The target is a HicB-like antitoxin domain protein from Alphaproteobacteria. Its binding site spans short strands, neighboring loops and two helical stretches that carry acidic side chains.

Target sequence: MATVIALIHRDEGSDYGISFPDFPGCVSGGATLEDAFRRGRETLAAHVEALVEDDEGLPAVRSLDALKADLALAEDFADAELIGAIEVELPGKSKRINVSLEERLLERIDRRAQSLGLNRSAYLAEAARREMGG

Starting nanobody: ELQLVESGGGLVQAGGSLTVSCAASGFSIRVYLVGWSRQAPGKERELVAYIGFLDYIKYEDTVKGRFTISRDNAKNTLYLQMNSLKPEDTAMYYCARFRWGRGRIDYWGQGTQVTVSG

Computed backbone of the complex, before any changes:
Amino acid sequence: MATVIALIHRDEGSDYGISFPDFPGCVSGGATLEDAFRRGRETLAAHVEALVEDDEGLPAVRSLDALKADLALAEDFADAELIGAIEVELPGKSKRINVSLEERLLERIDRRAQSLGLNRSAYLAEAARREMGG
Amino acid sequence: ELQLVESGGGLVQAGGSLTVSCAASGFSIRVYLVGWSRQAPGKERELVAYIGFLDYIKYEDTVKGRFTISRDNAKNTLYLQMNSLKPEDTAMYYCARFRWGRGRIDYWGQGTQVTVSG
């Protein structure tokens, strides 16, 4: 679990917008503050998954103090009506490992991965997650 | 390594249409806030439109209803379809990656010139 700082602002037409300074591009909103937080949480979780799927790096999740010290964000904080915090599950870092697999099995793994548009590592990780239920 | 390359600019008559495009490389456009800014001669750069994750789209009031922003995530390419063009739309159009709303830009391209003549 990581705690991600959110900025809440008023959008056009009295709606609430929510954004996440450490996750540029992750924006959402709602007609009420409660909807903005709920949709923001859902969008953030999906955004983290999309960053992984697209092989983007995960950003460093900074504290409120660190974010307030970032002069590039001064206008963002001045425009915010509220500052919030949302918990999200972040994936662990990838690690290099060495494995031994029977050669014909490895050929089948690579063909299946290619047919699904995955590299070997992504296919193996997905297969392991599926077997373990998650 | 990040690159944004605009194309499709040109000369068009008032009332006409034009589509500009932006090829992005070095990052996935579907997960970042991307869009268009423009700068007319002697004026400050202004936000035109942006599109974020899950198609969160925003337009500046002066182009709303006339311009349409879209993207093709498979080609990592951003588009701006401009209809009902006016001489006031004449500007250098820049593809940009935005940090957060209101036009703060992380990266931008070299631009493509759009000229609208009466």
């Amino acid at each position: 679990m990581a705690t991600v700082i959110a900025l809440i602002h008023r959008d056009e037409g009295s709606d609430y917008g929510i954004s996440f300074p450490d996750f540029p591009g992750c924006v959402s909103g709602g007609a009420t503050l409660e909807d903005a937080f709920r949709r923001g949480r859902e969008t953030l979780a999906a955004h983290v998954e999309a960053l992984v799927e697209d092989d983007e790096g995960l950003p460093a999740v900074r504290s409120l103090d660190a974010l307030k010290a970032d002069l590039a964000l001064a206008e963002d904080f001045a425009d915010a009506e509220l500052i919030g915090a949302i918990e999200v599950e972040l994936p662990g870092k990838s690690k290099r490992i060495n494995v031994s697999l029977e050669e014909r099995l490895l050929e089948r793994i690579d063909r299946r991965a290619q047919s699904l548009g995955l590299n070997r590592s992504a296919y193996l990780a997905e297969a392991a997650r599926r077997e373990m239920g998650g | 390594e990040l690159q944004l390359v605009e194309s499709g600019g040109g000369l068009v008559q008032a009332g006409g249409s034009l589509t500009v495009s932006c090829a992005a490389s070095g990052f996935s456009i579907r997960v970042y806030l991307v869009g268009w800014s423009r700068q007319a001669p002697g004026k400050e750069r202004e936000l035109v439109a942006y599109i974020g994750f899950l198609d969160y789209i925003k337009y500046e009031d002066t182009v709303k209803g006339r311009f349409t922003i879209s993207r093709d995530n498979a080609k990592n390419t951003l588009y701006l379809q401009m209809n009902s063009l006016k001489p006031e739309d004449t500007a250098m159009y820049y593809c940009a990656r935005f940090r957060w709303g209101r036009g703060r830009i992380d990266y931008w391209g070299q631009g493509t010139q759009v000229t609208v003549s009466g």

All structures and outcomes here are computed predictions, not measurements. Residues are numbered sequentially along each chain, not by an antibody scheme. Each variant mutates the best nanobody so far, the incumbent, and is compared with it.

The first variant changes Phe53 to Gln and Tyr56 to Val in CDR2. Phe53 rests on target Ala46, His47 and Ala50 and bonds to the backbone of Gly25, while Tyr56 covers target Val27 and Ser28. Following these mutations, predicted binding is reduced. Gln53 keeps only His47 and Val56 has no stable partner, so the loss of either ring could be responsible.

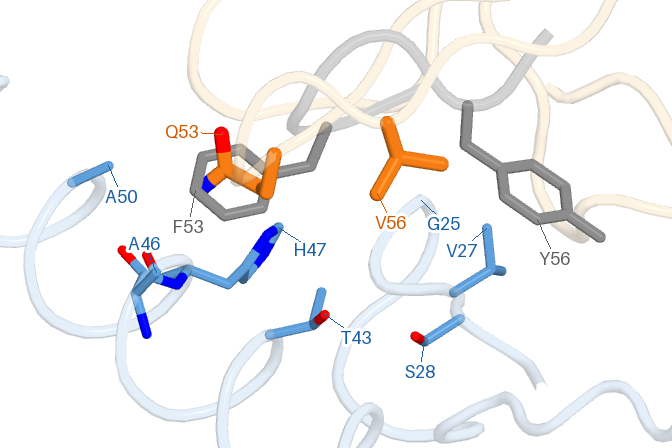
Phe53 to Gln and Tyr56 to Val near target Val27 and His47, with old side chains gray, new ones orange and target residues blue. In every panel, a dashed line is a polar contact in that particular model; the text follows the consensus of the predictions, so the two can differ.

Next, Tyr56 to Ile alone replaces the ring on target Val27 and Ser28. Should this mutation be made, recognition is expected to deteriorate. Ile56 only grazes Val27, suggesting that a branched side chain covers this strand less well than a flat ring.

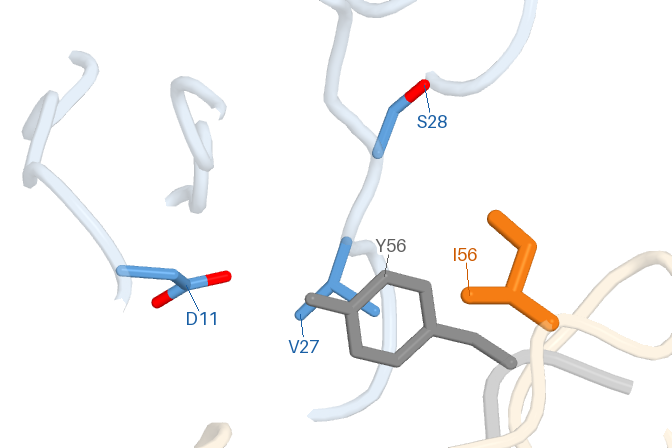
Tyr56 to Ile beside target Val27 and Ser28.

Gly52 to Thr adds a side chain where CDR2 brushes target Gly25. If it is engineered in, the target is predicted to find the nanobody a far looser partner. No reliable binding arrangement emerges, so contacts cannot explain the result; threonine may simply be too bulky here.

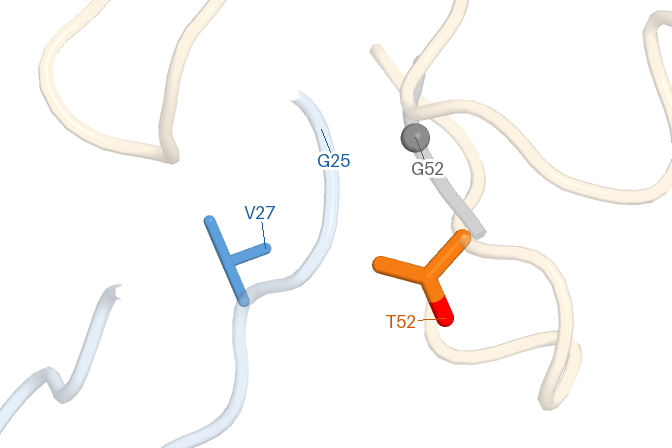
Gly52 to Thr near target Gly25 and Val27.

Ser28 to Tyr in CDR1 comes with Arg104 to Ile in CDR3. The serine hydrogen-bonds to target Asp54 and Glu56, and the arginine to the backbone of target Ala72. The modelled effect on binding is negative. Tyr28 and Ile104 merely skim target Asp54 and Asp76, respectively, which probably fails to repay the lost bonds.

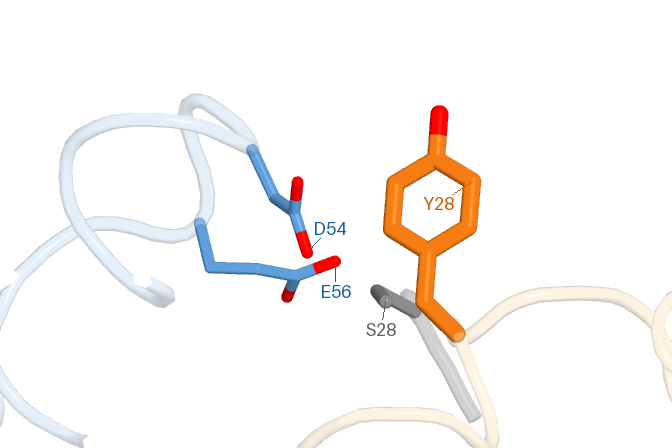
Nanobody Ser28 to Tyr beside target Asp54 and Glu56.

Trp100 to Asn removes a large CDR3 ring from target Leu7, His9, Ser19 and Asp76. Following this mutation, predicted binding is enhanced, and the variant becomes the incumbent. Asn100 hydrogen-bonds to Asp76, while nanobody Arg102 gains contact with target His9 and a salt bridge to Asp79. A smaller polar residue may let the loop settle against these acids.

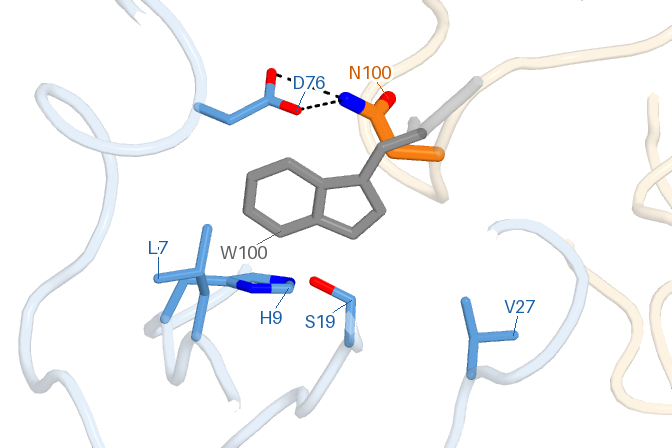
Trp100 to Asn among target His9, Ser19 and Asp76.

Tyr32 to Ser is paired with Phe53 to Trp. Tyr32, in CDR1, touches target Pro24 and bonds to Glu56, while Phe53 lies on the helix around target His47. With both made, recognition is expected to deteriorate. Ser32 has no lasting contact, Trp53 reaches target Thr43 but gives up His47 and Gly25, and nanobody Ser28 loses its bonds. Either mutation could have unsettled the loops.

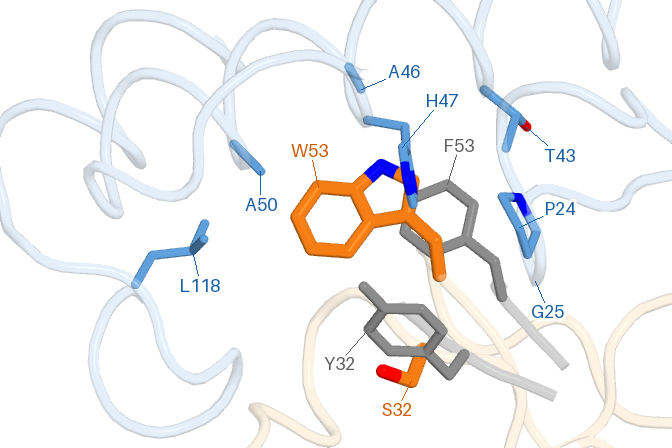
Tyr32 to Ser and Phe53 to Trp near target Pro24, Thr43 and His47.

Val31 to His and Tyr32 to His alter CDR1 neighbors. Val31 sits on target Ala50 and Leu51, its backbone bonded to His47, and Tyr32 meets target Pro24 and Glu56. The target is predicted to find this an essentially unchanged partner, so the incumbent stays. His31 adds a hydrogen bond to target Asp54, but His32 makes little contact and nanobody Ser28 loses its bonds, so gains and losses may cancel.

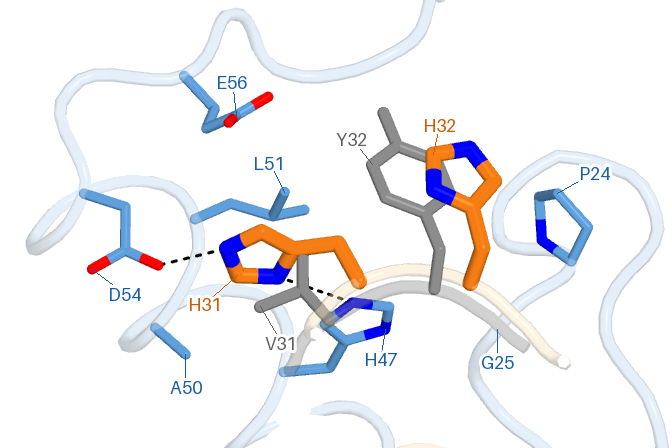
Val31 to His and Tyr32 to His near target His47, Asp54 and Glu56.

Gly101 to Pro changes a CDR3 residue that only brushes target Val27. The computed effect on binding is strongly positive, and the mutation is carried forward. Pro101 nestles against target His9, Ser19 and Val27. Its ring probably fills unused space while restricting a flexible backbone, which would lower the cost of ordering the loop.

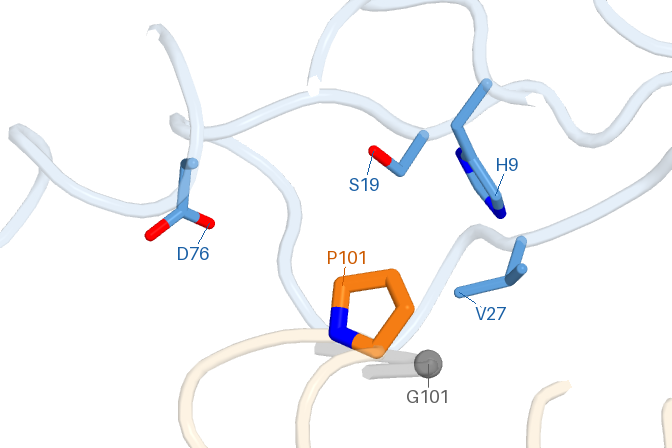
Gly101 to Pro beside target His9, Ser19 and Val27.

Leu33 to Met and Arg102 to Asn replace a CDR1 contact with target Val27 and a CDR3 salt bridge to target Asp79. Following these mutations, predicted binding is reduced. Met33 keeps Val27 and adds Gly25, whereas Asn102 scarcely reaches Asp79. The lost charge pair is a plausible cause, though it is not tested alone.

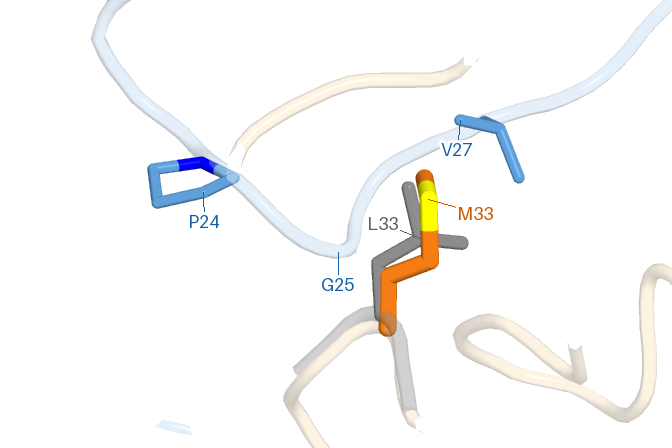
Leu33 to Met near target Gly25 and Val27.

Arg30 to Tyr comes with Tyr56 to Phe. Arg30, in CDR1, forms salt bridges with target Glu53 and Asp54, and Tyr56 now bonds to target Asp11 as well as covering the strand. Should both be made, recognition is expected to deteriorate. Tyr30 trades the salt bridges for contact with target Leu116, and Phe56 lies on target Ser28 and Gly29. The lost polar interactions may account for the decline.

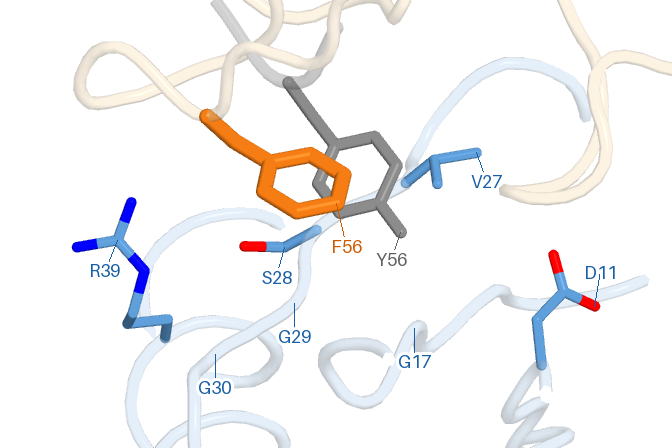
Tyr56 to Phe near target Asp11, Ser28 and Gly29.

Tyr56 to Phe alone removes just the hydroxyl that bonds to target Asp11. The nanobody is predicted to remain about as tight a partner, and the incumbent stays. Phe56 still covers target Val27 and Ser28, so the ring seems to be what matters. This also points to Arg30 to Tyr as the previous variant's liability.

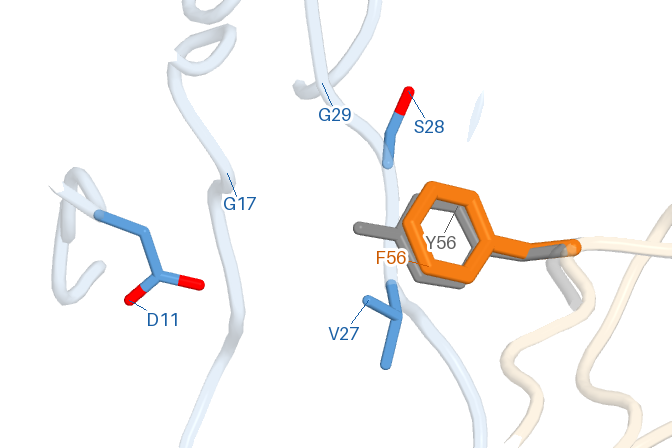
Tyr56 to Phe beside target Asp11, Val27 and Ser28.

Leu54 to Ile accompanies Pro101 to Thr. Leu54, in CDR2, grazes target Thr43, while Pro101 fits against target His9, Ser19 and Val27. The modelled effect on binding is strongly negative. Ile54 has no stable contact, and Thr101 bonds to His9 and keeps Val27 but leaves Ser19. Given the earlier gain from proline, its removal is the likelier cause.

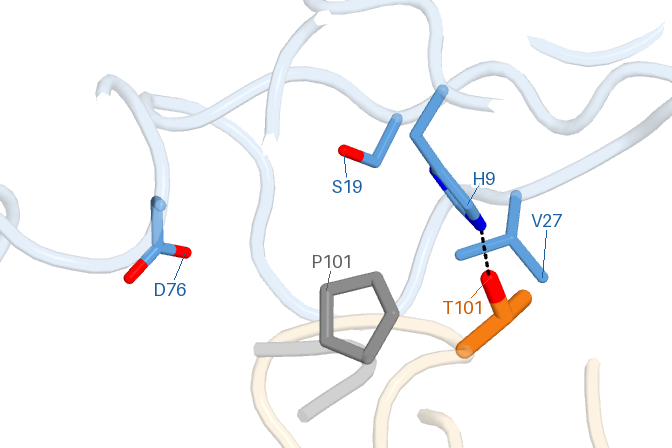
Pro101 to Thr among target His9, Ser19 and Val27.

Val31 to Trp enlarges the residue on target Ala50 and Leu51. Following this mutation, predicted binding is greatly reduced. Trp31 spreads onto target Asp54 and Glu56, and its backbone bond moves from target His47 to Gly25. The broader contact does not explain the drop, though so large a ring may strain the fit.

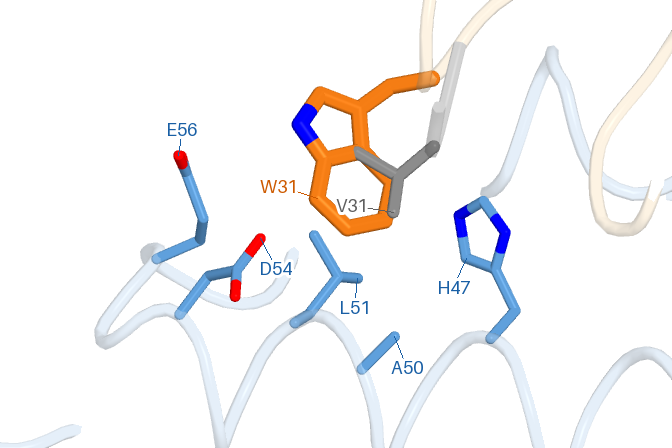
Val31 to Trp near target His47, Ala50 and Leu51.

Tyr32 to Asn shortens a side chain that leans on and bonds to target Glu56. Should it be made, recognition is expected to continue much as before, so the incumbent stays. Asn32 only skims target Gly25 and Glu56, suggesting that the tyrosine's contacts contribute little.

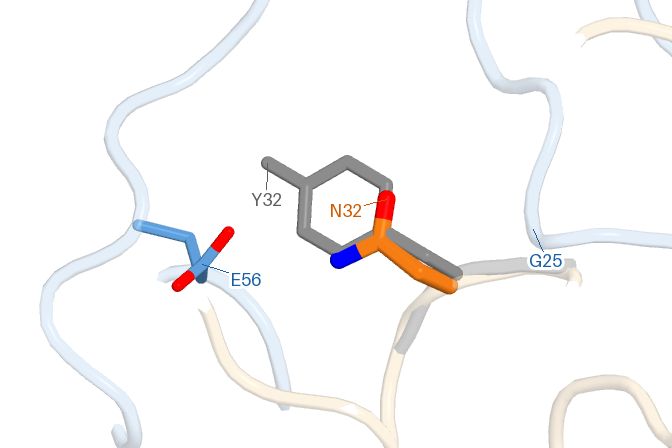
Tyr32 to Asn beside target Gly25 and Glu56.

Gly52 to Ala and Arg99 to Tyr alter two lightly engaged residues, the glycine near target Gly25 and the CDR3 arginine near target Pro24 and Ala72. With both engineered in, the target is predicted to find a tighter partner, which becomes the incumbent. The nanobody shifts position, and Ala52 meets target Val27. Tyr99 hydrogen-bonds to target Arg62 and Asp70 and rests on Ala72 and Leu73. A methyl may fit where threonine does not, and a neutral ring may suit Arg62 better than another positive charge, but neither mutation can be credited alone.

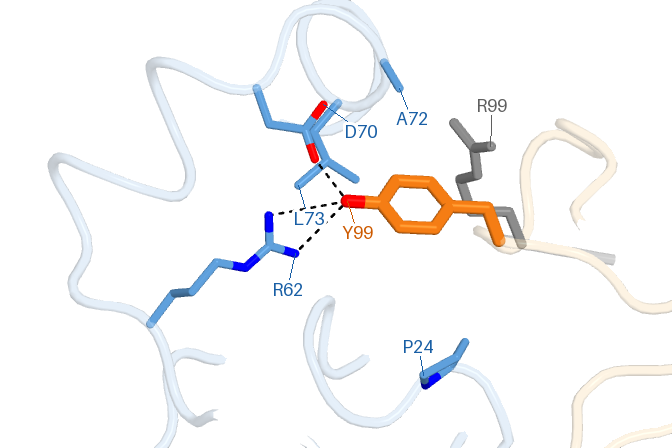
Arg99 to Tyr among target Arg62, Asp70 and Leu73.

Asn100 to Tyr replaces a residue now bonded to target Asp76 and the backbone of Ala72. The computed effect on binding is negative. Tyr100 lies across a patch including target Leu7, Pro21 and Leu73 and bonds to Ser19, but forfeits the asparagine's bonds. As with tryptophan, broad aromatic contact seems worth less here than a compact polar fit.

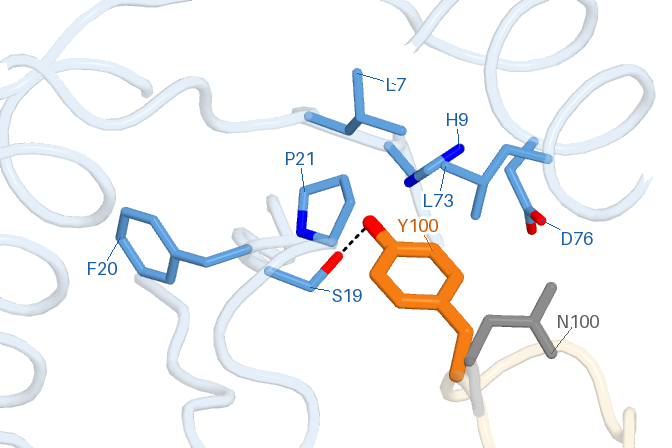
Asn100 to Tyr near target Leu7, Ser19 and Asp76.

Phe53 to Asn and Arg104 to Met replace the ring on target Ala46, His47 and Ala50 and a contact with target Ala72. Following these mutations, predicted binding is greatly reduced. Asn53 hardly reaches the helix, Met104 has no stable partner, and nanobody Tyr32 lets go of target Glu56. Losing the ring probably matters, although position 53 is never changed alone.

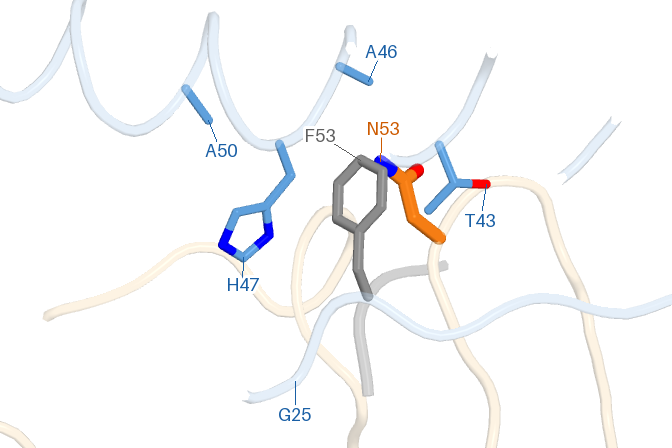
Phe53 to Asn beside target Ala46, His47 and Ala50.

The best design combines Gly52 to Ala, Arg99 to Tyr, Trp100 to Asn and Gly101 to Pro. Its interface is modelled with confidence, and it is predicted to bind far better than the starting nanobody.

Final sequence: ELQLVESGGGLVQAGGSLTVSCAASGFSIRVYLVGWSRQAPGKERELVAYIAFLDYIKYEDTVKGRFTISRDNAKNTLYLQMNSLKPEDTAMYYCARFYNPRGRIDYWGQGTQVTVSG

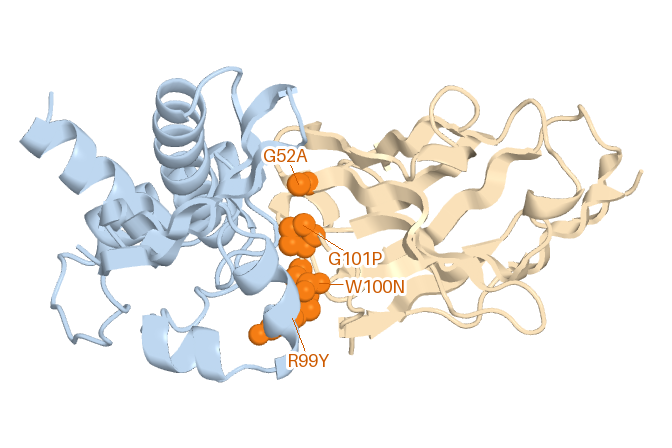
The final complex, with the target pale blue, the nanobody pale orange and the mutated side chains as orange spheres.

Against this target, the predictions favor a binder that meets the acidic patches with polar or basic side chains: Ser28 and Arg30 near target Asp54, Asn100 at target Asp76, and Arg102 at target Glu75 and Asp79. Between these patches, they favor a modestly sized residue at binder position 31, phenylalanine at 53, an aromatic ring at 56 and, most clearly, proline at 101. Alanine at 52 and tyrosine at 99 are favored as a pair, while position 32 tolerates some change. They argue against tryptophan at 31, threonine at 52, branched aliphatic residues at 56, large aromatics at 100, and variants that give up the salt bridges of binder Arg30 or Arg102.